How does a binder grip a surface where greasy side chains sit among charged ones? The site on this target, a MarR family transcriptional regulator from Pseudomonadota, mixes helical leucines, alanines and aromatic rings with arginines and acidic loops. Burying the nonpolar groups pays, but each polar group that loses its water needs a new partner.

The target sequence: MNTPCICTDLRRASRKLTEAYDAALESFDINIAQYFLLRTIADHQPVSLTQLGALVDLDRSTIGRNVKVLESRELAHIDIDAGDQRERVVSLTADGRALLRRATPAWDRCQVSVVEKIGAGKIRALRAVLAELGEAIN

Our starting binder, a nanobody of 117 residues: EVQLVESGGGLVQPGRSLTLSCAASGFTFYFASFGWYRQAPGKQRELVAAIGNGNTNYADSVKGRFTISRDNAKNSIYLQMNSLRPEDTALYYCAAIDFGVGFKTYWGQGTQVTVSS

This is the structural model for those sequences.
Amino acid sequence: MNTPCICTDLRRASRKLTEAYDAALESFDINIAQYFLLRTIADHQPVSLTQLGALVDLDRSTIGRNVKVLESRELAHIDIDAGDQRERVVSLTADGRALLRRATPAWDRCQVSVVEKIGAGKIRALRAVLAELGEAIN
Amino acid sequence: EVQLVESGGGLVQPGRSLTLSCAASGFTFYFASFGWYRQAPGKQRELVAAIGNGNTNYADSVKGRFTISRDNAKNSIYLQMNSLRPEDTALYYCAAIDFGVGFKTYWGQGTQVTVSS
């Protein structure tokens, strides 16, 4: 076969992008996965662990551990819903909201830089190819 | 323009089944995660089932009875509801997170499910 290993190519590209976003966020002591989680909590809080896991496409045990890391840094907290449900819900603390507010411009600059380096047209094409690849692999 | 259109609600007897559908348009379906929410009169809206590309999650009250699925070819999400009980009576909403547009949540108008003798 003359076709390169597609899986390896995607993994290498993904690691390179992750490094760039993590570097942009380093001064806030968070990585891109934590930024994504904080932003998702901010948009949906109070949000159950079940809801959050589905929104970020992680299983319950993984989302629980990731939220616990944020809680240990006092960026989020877990509470029992006061309603008629016994599910644990997640919210950002004041520190978590402040950190997200400070970090978002850095994330935005990194995003703009990536789009400018690659080109908006190529990014659109890439998203289309990634969606097609994902749908084709059953 | 993002649209989520629910259908399939109705009146059913306890123990019966219903399938809810949600047709989505206006964003790249593959990159979105989805949830089915419900709101009964006098209660807060609650998530009953959620689906990403590789993970599903269910509220404890519906686990084993409800199944969420997605059909990327039809840009549609489904909720199969088996062994329906009167406490499942609610307005059911489809919701989407579009990762390409600032992590926004989009909501449908809802479809009513009534479980009664």
């Amino acid at each position: 076969m003359n076709t390169p290993c597609i899986c390896t190519d995607l993994r290498r590209a993904s690691r390179k992008l992750t490094e760039a976003y993590d570097a942009a966020l380093e001064s806030f002591d968070i990585n891109i996965a934590q930024y994504f989680l904080l932003r998702t909590i901010a948009d949906h809080q109070p949000v159950s662990l079940t809801q959050l896991g589905a929104l970020v496409d992680l299983d319950r045990s993984t989302i629980g551990r990731n939220v616990k890391v944020l809680e240990s840094r006092e960026l989020a907290h877990i509470d029992i819903d006061a309603g008629d449900q016994r599910e644990r819900v997640v919210s950002l603390t004041a520190d978590g909201r402040a950190l997200l507010r400070r970090a978002t411009p850095a994330w935005d600059r990194c995003q703009v830089s990536v789009v400018e380096k690659i080109g908006a047209g190529k990014i659109r094409a890439l998203r289309a190819v990634l969606a097609e690849l994902g749908e084709a692999i059953n | 323009e993002v649209q989520l259109v629910e259908s399939g609600g109705g009146l059913v007897q306890p123990g019966r089944s219903l399938t809810l559908s949600c047709a989505a348009s206006g964003f790249t379906f593959y990159f979105a995660s989805f949830g089915w929410y419900r709101q009964a009169p006098g209660k807060q809206r609650e998530l009953v089932a959620a689906i990403g590309n590789g993970n599903t999650n269910y509220a404890d009250s519906v686990k084993g009875r409800f199944t969420i699925s997605r059909d990327n070819a039809k840009n549609s999400i489904y909720l199969q509801m088996n062994s329906l009980r009167p406490e499942d009576t609610a307005l059911y909403y489809c919701a989407a997170i579009d990762f390409g547009v600032g992590f926004k949540t989009y909501w449908g108008q809802g479809t009513q499910v009534t479980v009664s003798s």

Every structure and outcome here is computed rather than measured. Numbering runs sequentially along each chain and follows no antibody scheme. All substitutions are in the binder, and each mutant is built on and compared with the incumbent, the best design so far.

## Mutant 1

Q: Give me a call on Phe31His + Gly102Asn: keep, cut, or indifferent?

A: Cut; predicted binding worsens. In CDR1, Phe31 rests against the target's Arg127, Leu130 and Ala131. Histidine keeps those neighbours and adds a hydrogen bond to the Arg127 backbone. In CDR3, Asn102 replaces a glancing contact with a backbone hydrogen bond to target Arg39 and packing against target Trp107. These gains don't explain the decline. Burying a more polar ring may be costly, but we cannot separate the two substitutions.

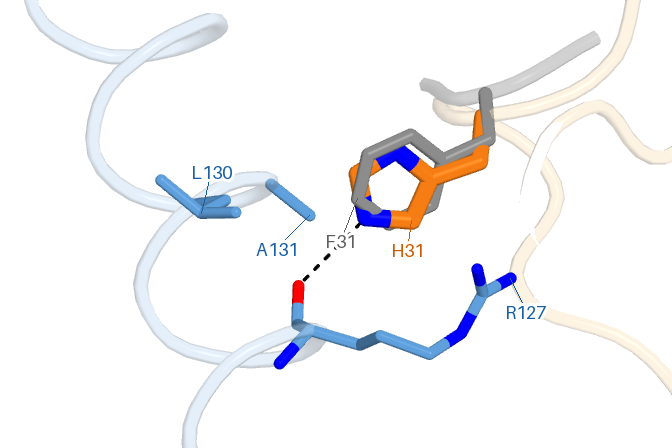
Phe31His, with the old side chain gray, the new one orange, and target Arg127, Leu130 and Ala131 blue. The close-ups each come from a single predicted structure, whose polar contacts are dashed; a bond that most other predictions lack is treated as absent in the text.

## Mutant 2

Q: How would Gly52Leu change the interaction with the target?

A: It is predicted to weaken it greatly. Gly52, in CDR2, just brushes target Ala54 and Asp57, and with leucine the binder cannot be placed reliably. Perhaps there is no room for a side chain, or the loop needs a backbone shape that favors glycine.

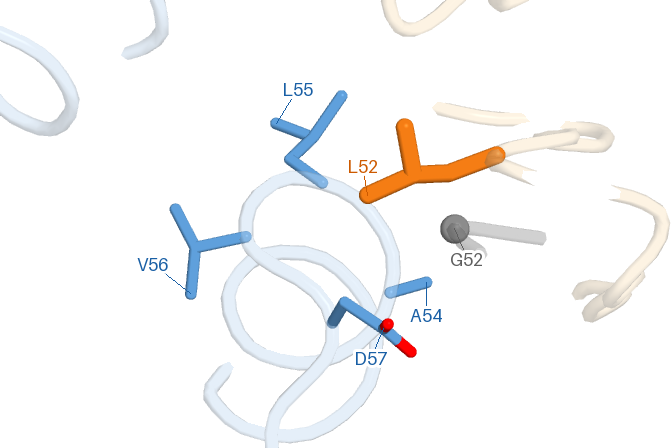
Gly52Leu beside target Ala54, Leu55, Val56 and Asp57.

## Mutant 3

Q: Does Gly100Asp strengthen binding to the target?

A: No, modelled binding gets weaker. Gly100 in CDR3 hardly reaches target Arg127, whereas aspartate forms a salt bridge with it. That pairing may fail to repay the cost of dehydrating a carboxylate or restricting the loop.

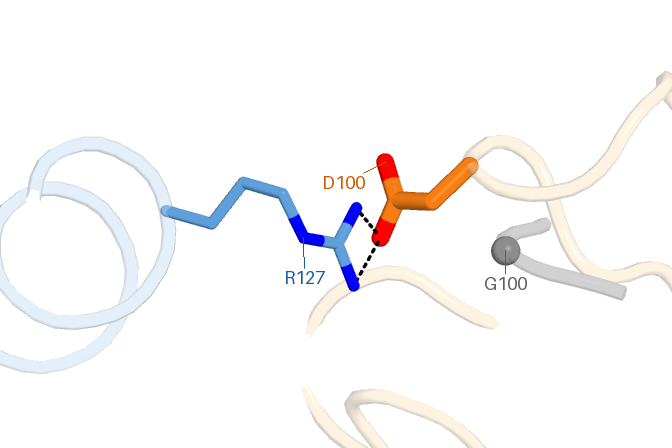
Gly100Asp and target Arg127.

## Mutant 4

Q: Your call on Thr105Leu: keep, cut, or indifferent?

A: Indifferent; computed binding is flat. This CDR3 residue exchanges a faint contact with target His44 for packing against target Asp43, apparently an even trade. The incumbent stays.

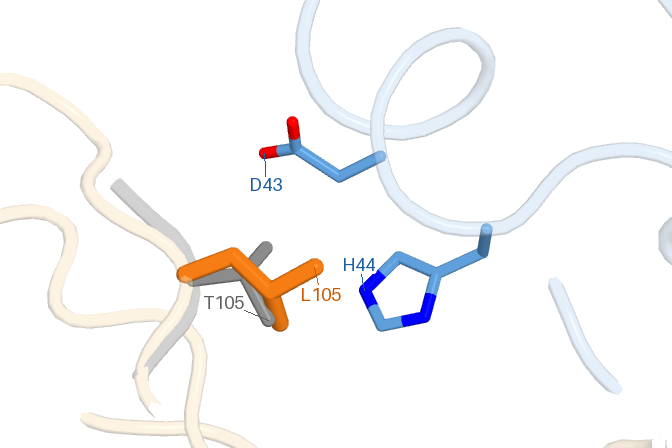
Thr105Leu near target Asp43 and His44, with the old binder laid onto the new pose.

## Mutant 5

Q: How would Phe31Leu + Gly52Arg change the interaction?

A: It would weaken it sharply, by prediction. No trustworthy pose emerges, so we cannot see whether leucine covers the ring's patch on target Arg127, Leu130 and Ala131. Replacing Gly52 alone is similarly damaging in Mutant 2, which makes arginine the likelier culprit.

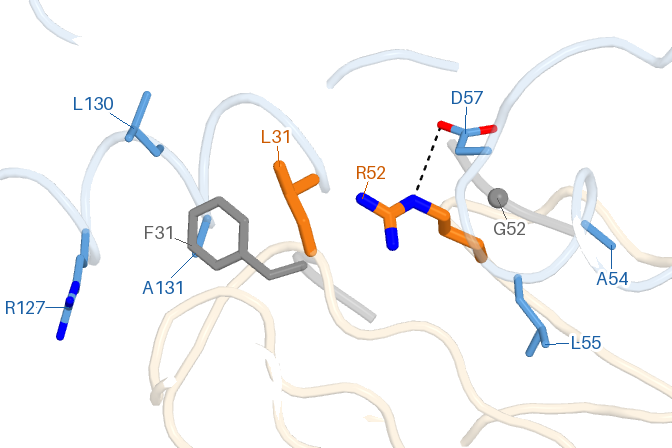
Phe31Leu + Gly52Arg with target Ala54, Asp57, Arg127, Leu130 and Ala131.

## Mutant 6

Q: Does Gly52Lys + Phe99Gly strengthen binding?

A: No, predicted binding gets far weaker, and the pose is uncertain. Lysine puts a long side chain where glycine skims target Ala54 and Asp57, while CDR3 loses the ring that leans on target Phe36. Either could hurt, though position 52 is again suspect.

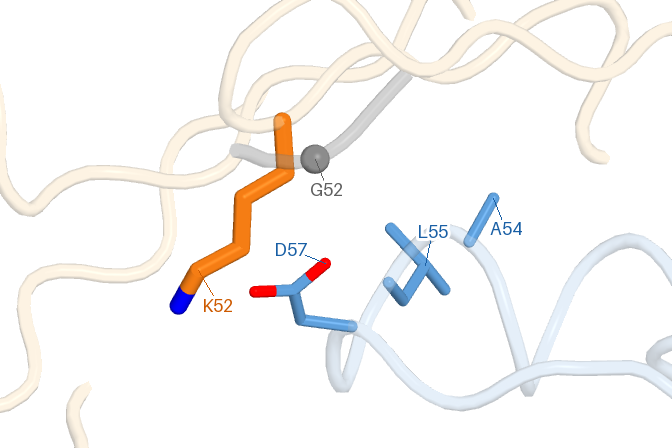
Gly52Lys beside target Ala54, Leu55 and Asp57.

## Mutant 7

Q: Keep, cut, or indifferent on Gly52Asp?

A: Cut; modelled binding worsens greatly, with no dependable pose. You might blame repulsion from target Asp57, but neutral and positive replacements fare badly too. A need for glycine's size or backbone freedom fits them all.

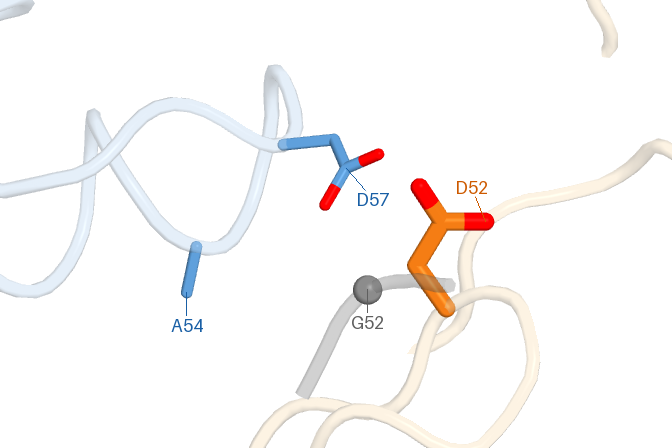
Gly52Asp with target Ala54 and Asp57.

## Mutant 8

Q: What would Ala50Phe do to the interaction?

A: It is expected to weaken it severely. The methyl of Ala50 in CDR2 sits against target Ala54, and phenylalanine leaves the binder without a credible placement. The ring probably overfills a snug space.

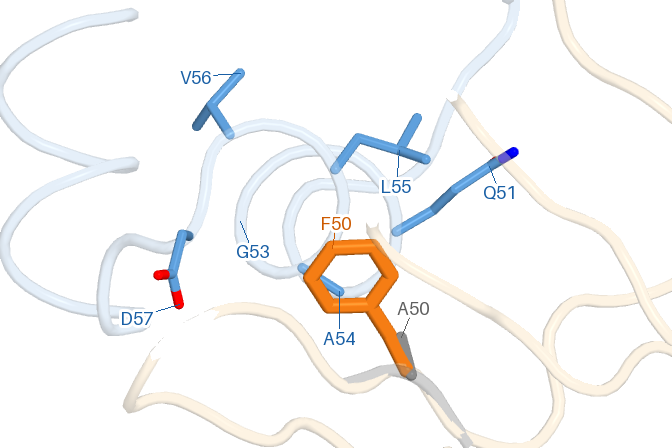
Ala50Phe laid onto the earlier design's pose, near target Gln51, Ala54 and Leu55.

## Mutant 9

Q: Does Ala59Tyr strengthen binding?

A: No, computed binding stays about the same. Ala59 in CDR2 grazes target Thr50 and Glu87, while tyrosine reaches target Gln85. This spot seems to have room for a ring but little reward for one.

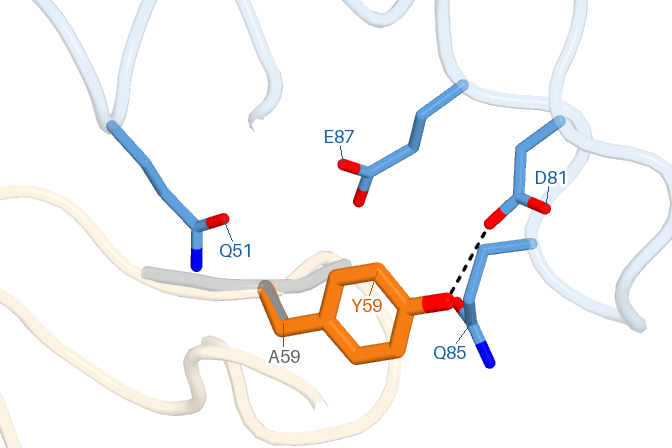
Ala59Tyr near target Gln85 and Glu87, with the old binder laid onto the new pose.

## Mutant 10

Q: Give me a call on Asn57Ala: keep, cut, or indifferent?

A: Keep; predicted binding improves greatly. Asn57 in CDR2 lies against target Thr50, whereas alanine meets both Thr50 and Gln51. The binder's Asp60 also gains contact with target Glu87. Plausibly, a methyl settles against this helix more easily than an amide that must shed water. This mutant becomes the incumbent.

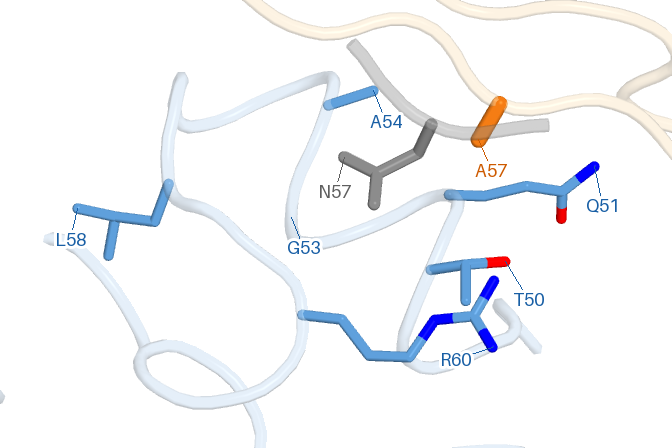
Asn57Ala among target Thr50, Gln51, Gly53 and Ala54.

## Mutant 11

Q: How would Ile97Tyr + Phe99Gly change the interaction?

A: It likely wouldn't change it, the prediction says. In CDR3, tyrosine keeps isoleucine's contacts with target His44 and Leu55. Gly99 scarcely reaches target Phe36, and the binder's Phe103 loses a backbone hydrogen bond to target Arg39. Either the Phe99 ring matters little or tyrosine compensates. Neither substitution goes forward.

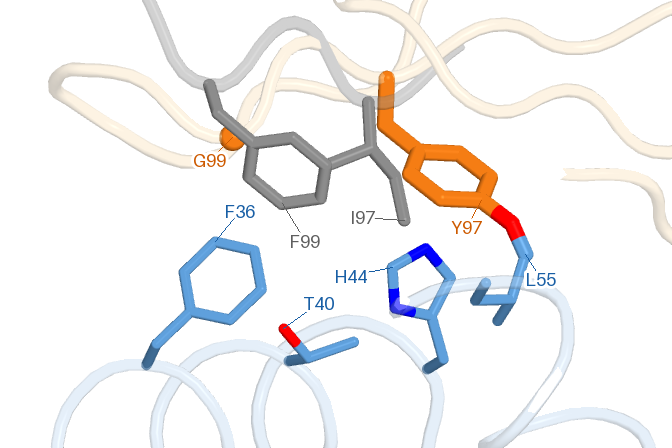
Ile97Tyr + Phe99Gly with target Phe36, Thr40, His44 and Leu55.

## Mutant 12

Q: Does Phe31Asn + Ile97Phe strengthen binding?

A: No, modelled binding gets much weaker. Phe97 still meets target His44 and Leu55, but Asn31 loses steady contact with the helix that Phe31 covers. Backbone hydrogen bonds from binder Asn55 and Phe103 to target Asp57 and Arg39 also go, as does the salt bridge from binder Asp98 to target Arg127. Losing the nonpolar ring at 31 is the likelier cause, though it is not tested alone.

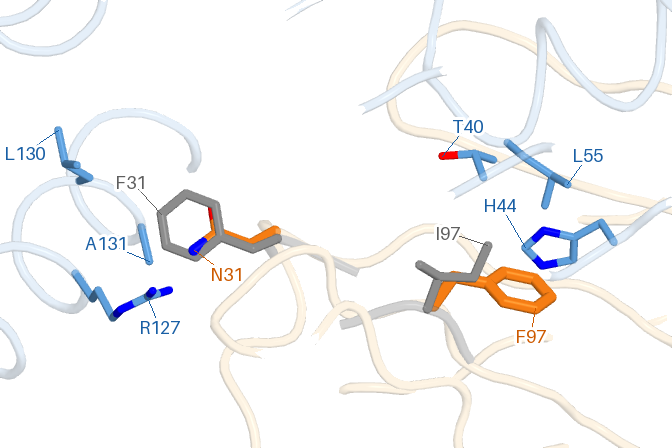
Phe31Asn + Ile97Phe with target His44, Leu55, Arg127, Leu130 and Ala131.

## Mutant 13

Q: What is your call on Gly54Arg: keep, cut, or indifferent?

A: Indifferent; predicted binding is flat. The backbone hydrogen bond to target Asp57 survives, and arginine adds packing against that residue. Unlike Gly52, this CDR2 glycine seems to have room for a side chain.

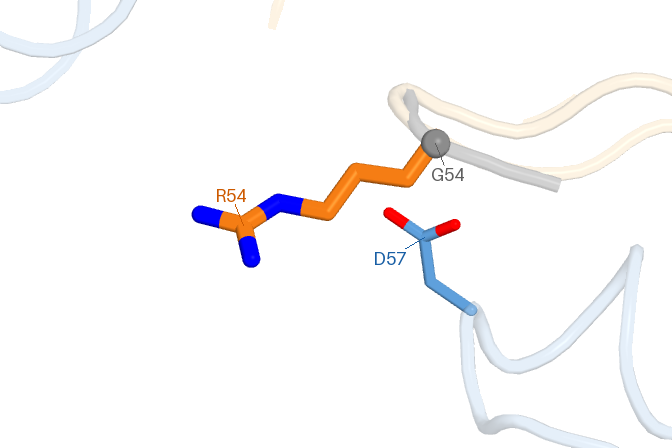
Gly54Arg and target Asp57.

## Mutant 14

Q: How would Phe103Tyr change the interaction?

A: Little or no change is expected. This CDR3 ring stays against target Phe36 and Arg39 while exchanging target Tyr35 for target Trp107. Its backbone hydrogen bond to Arg39 is lost, along with that from binder Asn55 to target Asp57, but binder Arg45 gains a bond to the backbone of target Asp43. Gains and losses may cancel.

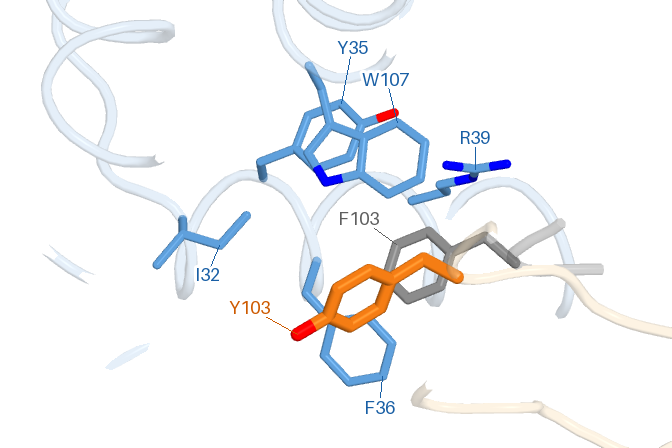
Phe103Tyr among target Tyr35, Phe36, Arg39 and Trp107.

## Mutant 15

Q: Does Asn55Arg + Thr105Ser strengthen binding?

A: Yes, it strengthens predicted binding. In CDR2, positions 54 and 55 lose their hydrogen bonds to target Asp57, but arginine stretches along target Ala54, Asp57, Leu58 and Asp59, bringing positive charge to an acidic loop. Ser105 keeps threonine's hydrogen bond to target His44 and adds one to target Asp43, whose backbone also bonds to binder Arg45. Either substitution could be responsible, and both join the incumbent.

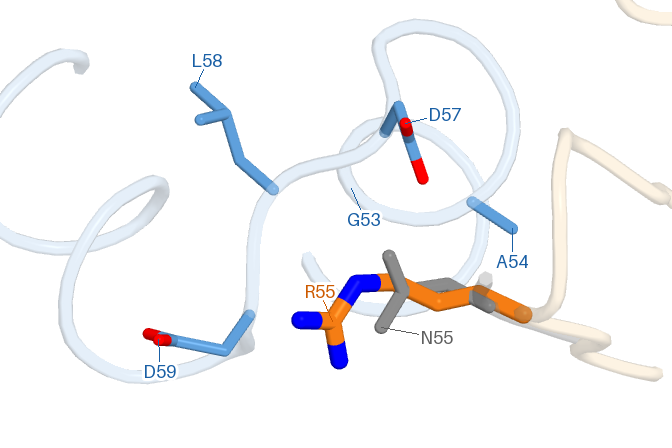
Asn55Arg beside target Ala54, Asp57, Leu58 and Asp59.

## Mutant 16

Q: Keep, cut, or indifferent on Thr28Ser?

A: Indifferent; computed binding is flat. Thr28 in CDR1 hydrogen-bonds to target Arg127, which serine only skims. That bond appears to be worth little, perhaps because water can replace it. Threonine stays.

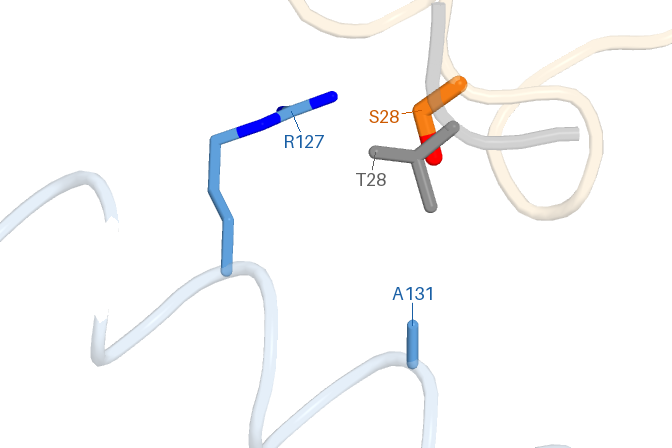
Thr28Ser with target Arg127 and Ala131.

## Mutant 17

Q: How would Phe31Tyr + Ser105Gly change the interaction?

A: It is predicted to weaken it greatly. Tyrosine gains hydrogen bonds to the backbone of target Arg127 and Ala131 but gives up target Leu130. Glycine forfeits serine's bonds to target Asp43 and His44, and the binder's Trp107 comes away from that histidine. Both sites lose something, so we cannot blame just one.

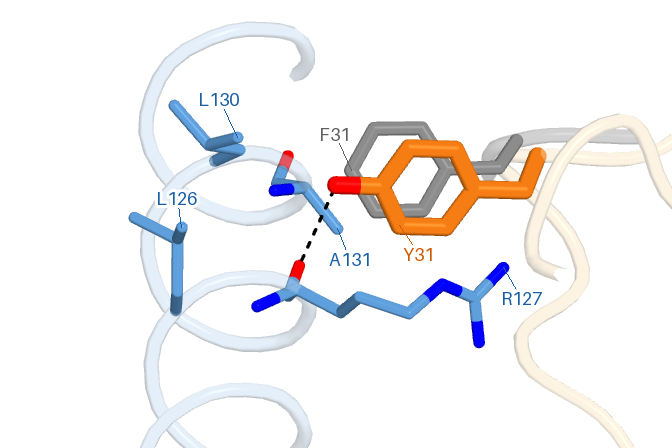
Phe31Tyr among target Leu126, Arg127, Leu130 and Ala131.

## Mutant 18

Q: Does Val101Ser strengthen binding?

A: Yes, modelled binding is stronger. Val101 in CDR3 has no lasting target contact, whereas Ser101 hydrogen-bonds through its backbone to target Arg39. Binder Phe103 exchanges target Trp107 for target Val56, and binder Phe99 leaves target Phe36. Because the new bond uses the backbone, removing valine's branching may help by letting the loop resettle. This mutant becomes the incumbent.

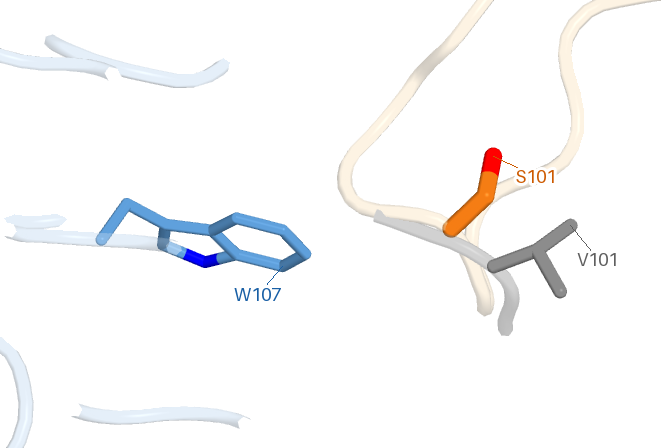
Val101Ser with target Trp107.

## What the target wants

The best design carries Asn55Arg + Asn57Ala + Val101Ser + Thr105Ser. Its predicted binding is far better than the starting binder's, and its interface is modelled with confidence.

Its sequence: EVQLVESGGGLVQPGRSLTLSCAASGFTFYFASFGWYRQAPGKQRELVAAIGNGRTAYADSVKGRFTISRDNAKNSIYLQMNSLRPEDTALYYCAAIDFGSGFKSYWGQGTQVTVSS

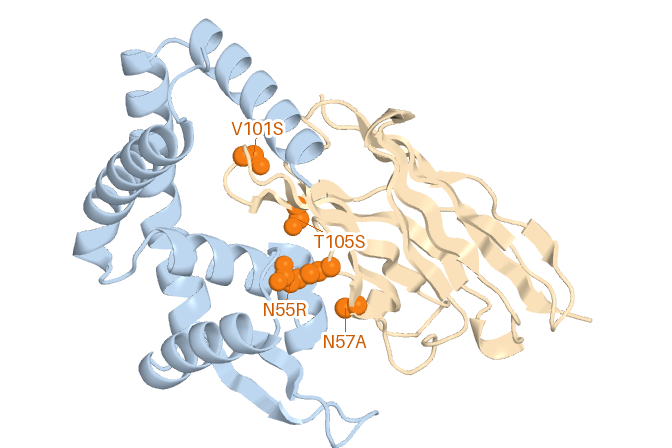
The whole final complex, with the target pale blue, the binder pale orange, and side chains that differ from the start as orange spheres.

The predictions favor a compact CDR2 against the target helix bearing Thr50, Gln51, Ala54 and Leu55. That means alanine at binder positions 50 and 57, and glycine at 52, whose backbone bonds to that of target Ala54. Beside them, binder Arg55 suits the acidic loop and forms a salt bridge with target Asp57 in the final complex.

In CDR1, they favor phenylalanine at 31 against target Arg127, Leu130 and Ala131, although every replacement comes with a second substitution. In CDR3, Ile97 covers target His44 and Leu55, and Phe103 covers target Phe36 and Val56. Serine is favored at binder 101, facing target Arg39, and, in company with Arg55, at 105, facing target Asp43 and His44.

The predictions argue against bulk at binder positions 50 and 52, aspartate at 100 and, less certainly, polar groups at 31. An added hydrogen bond or salt bridge does not by itself ensure better predicted binding here; close fit appears to matter more.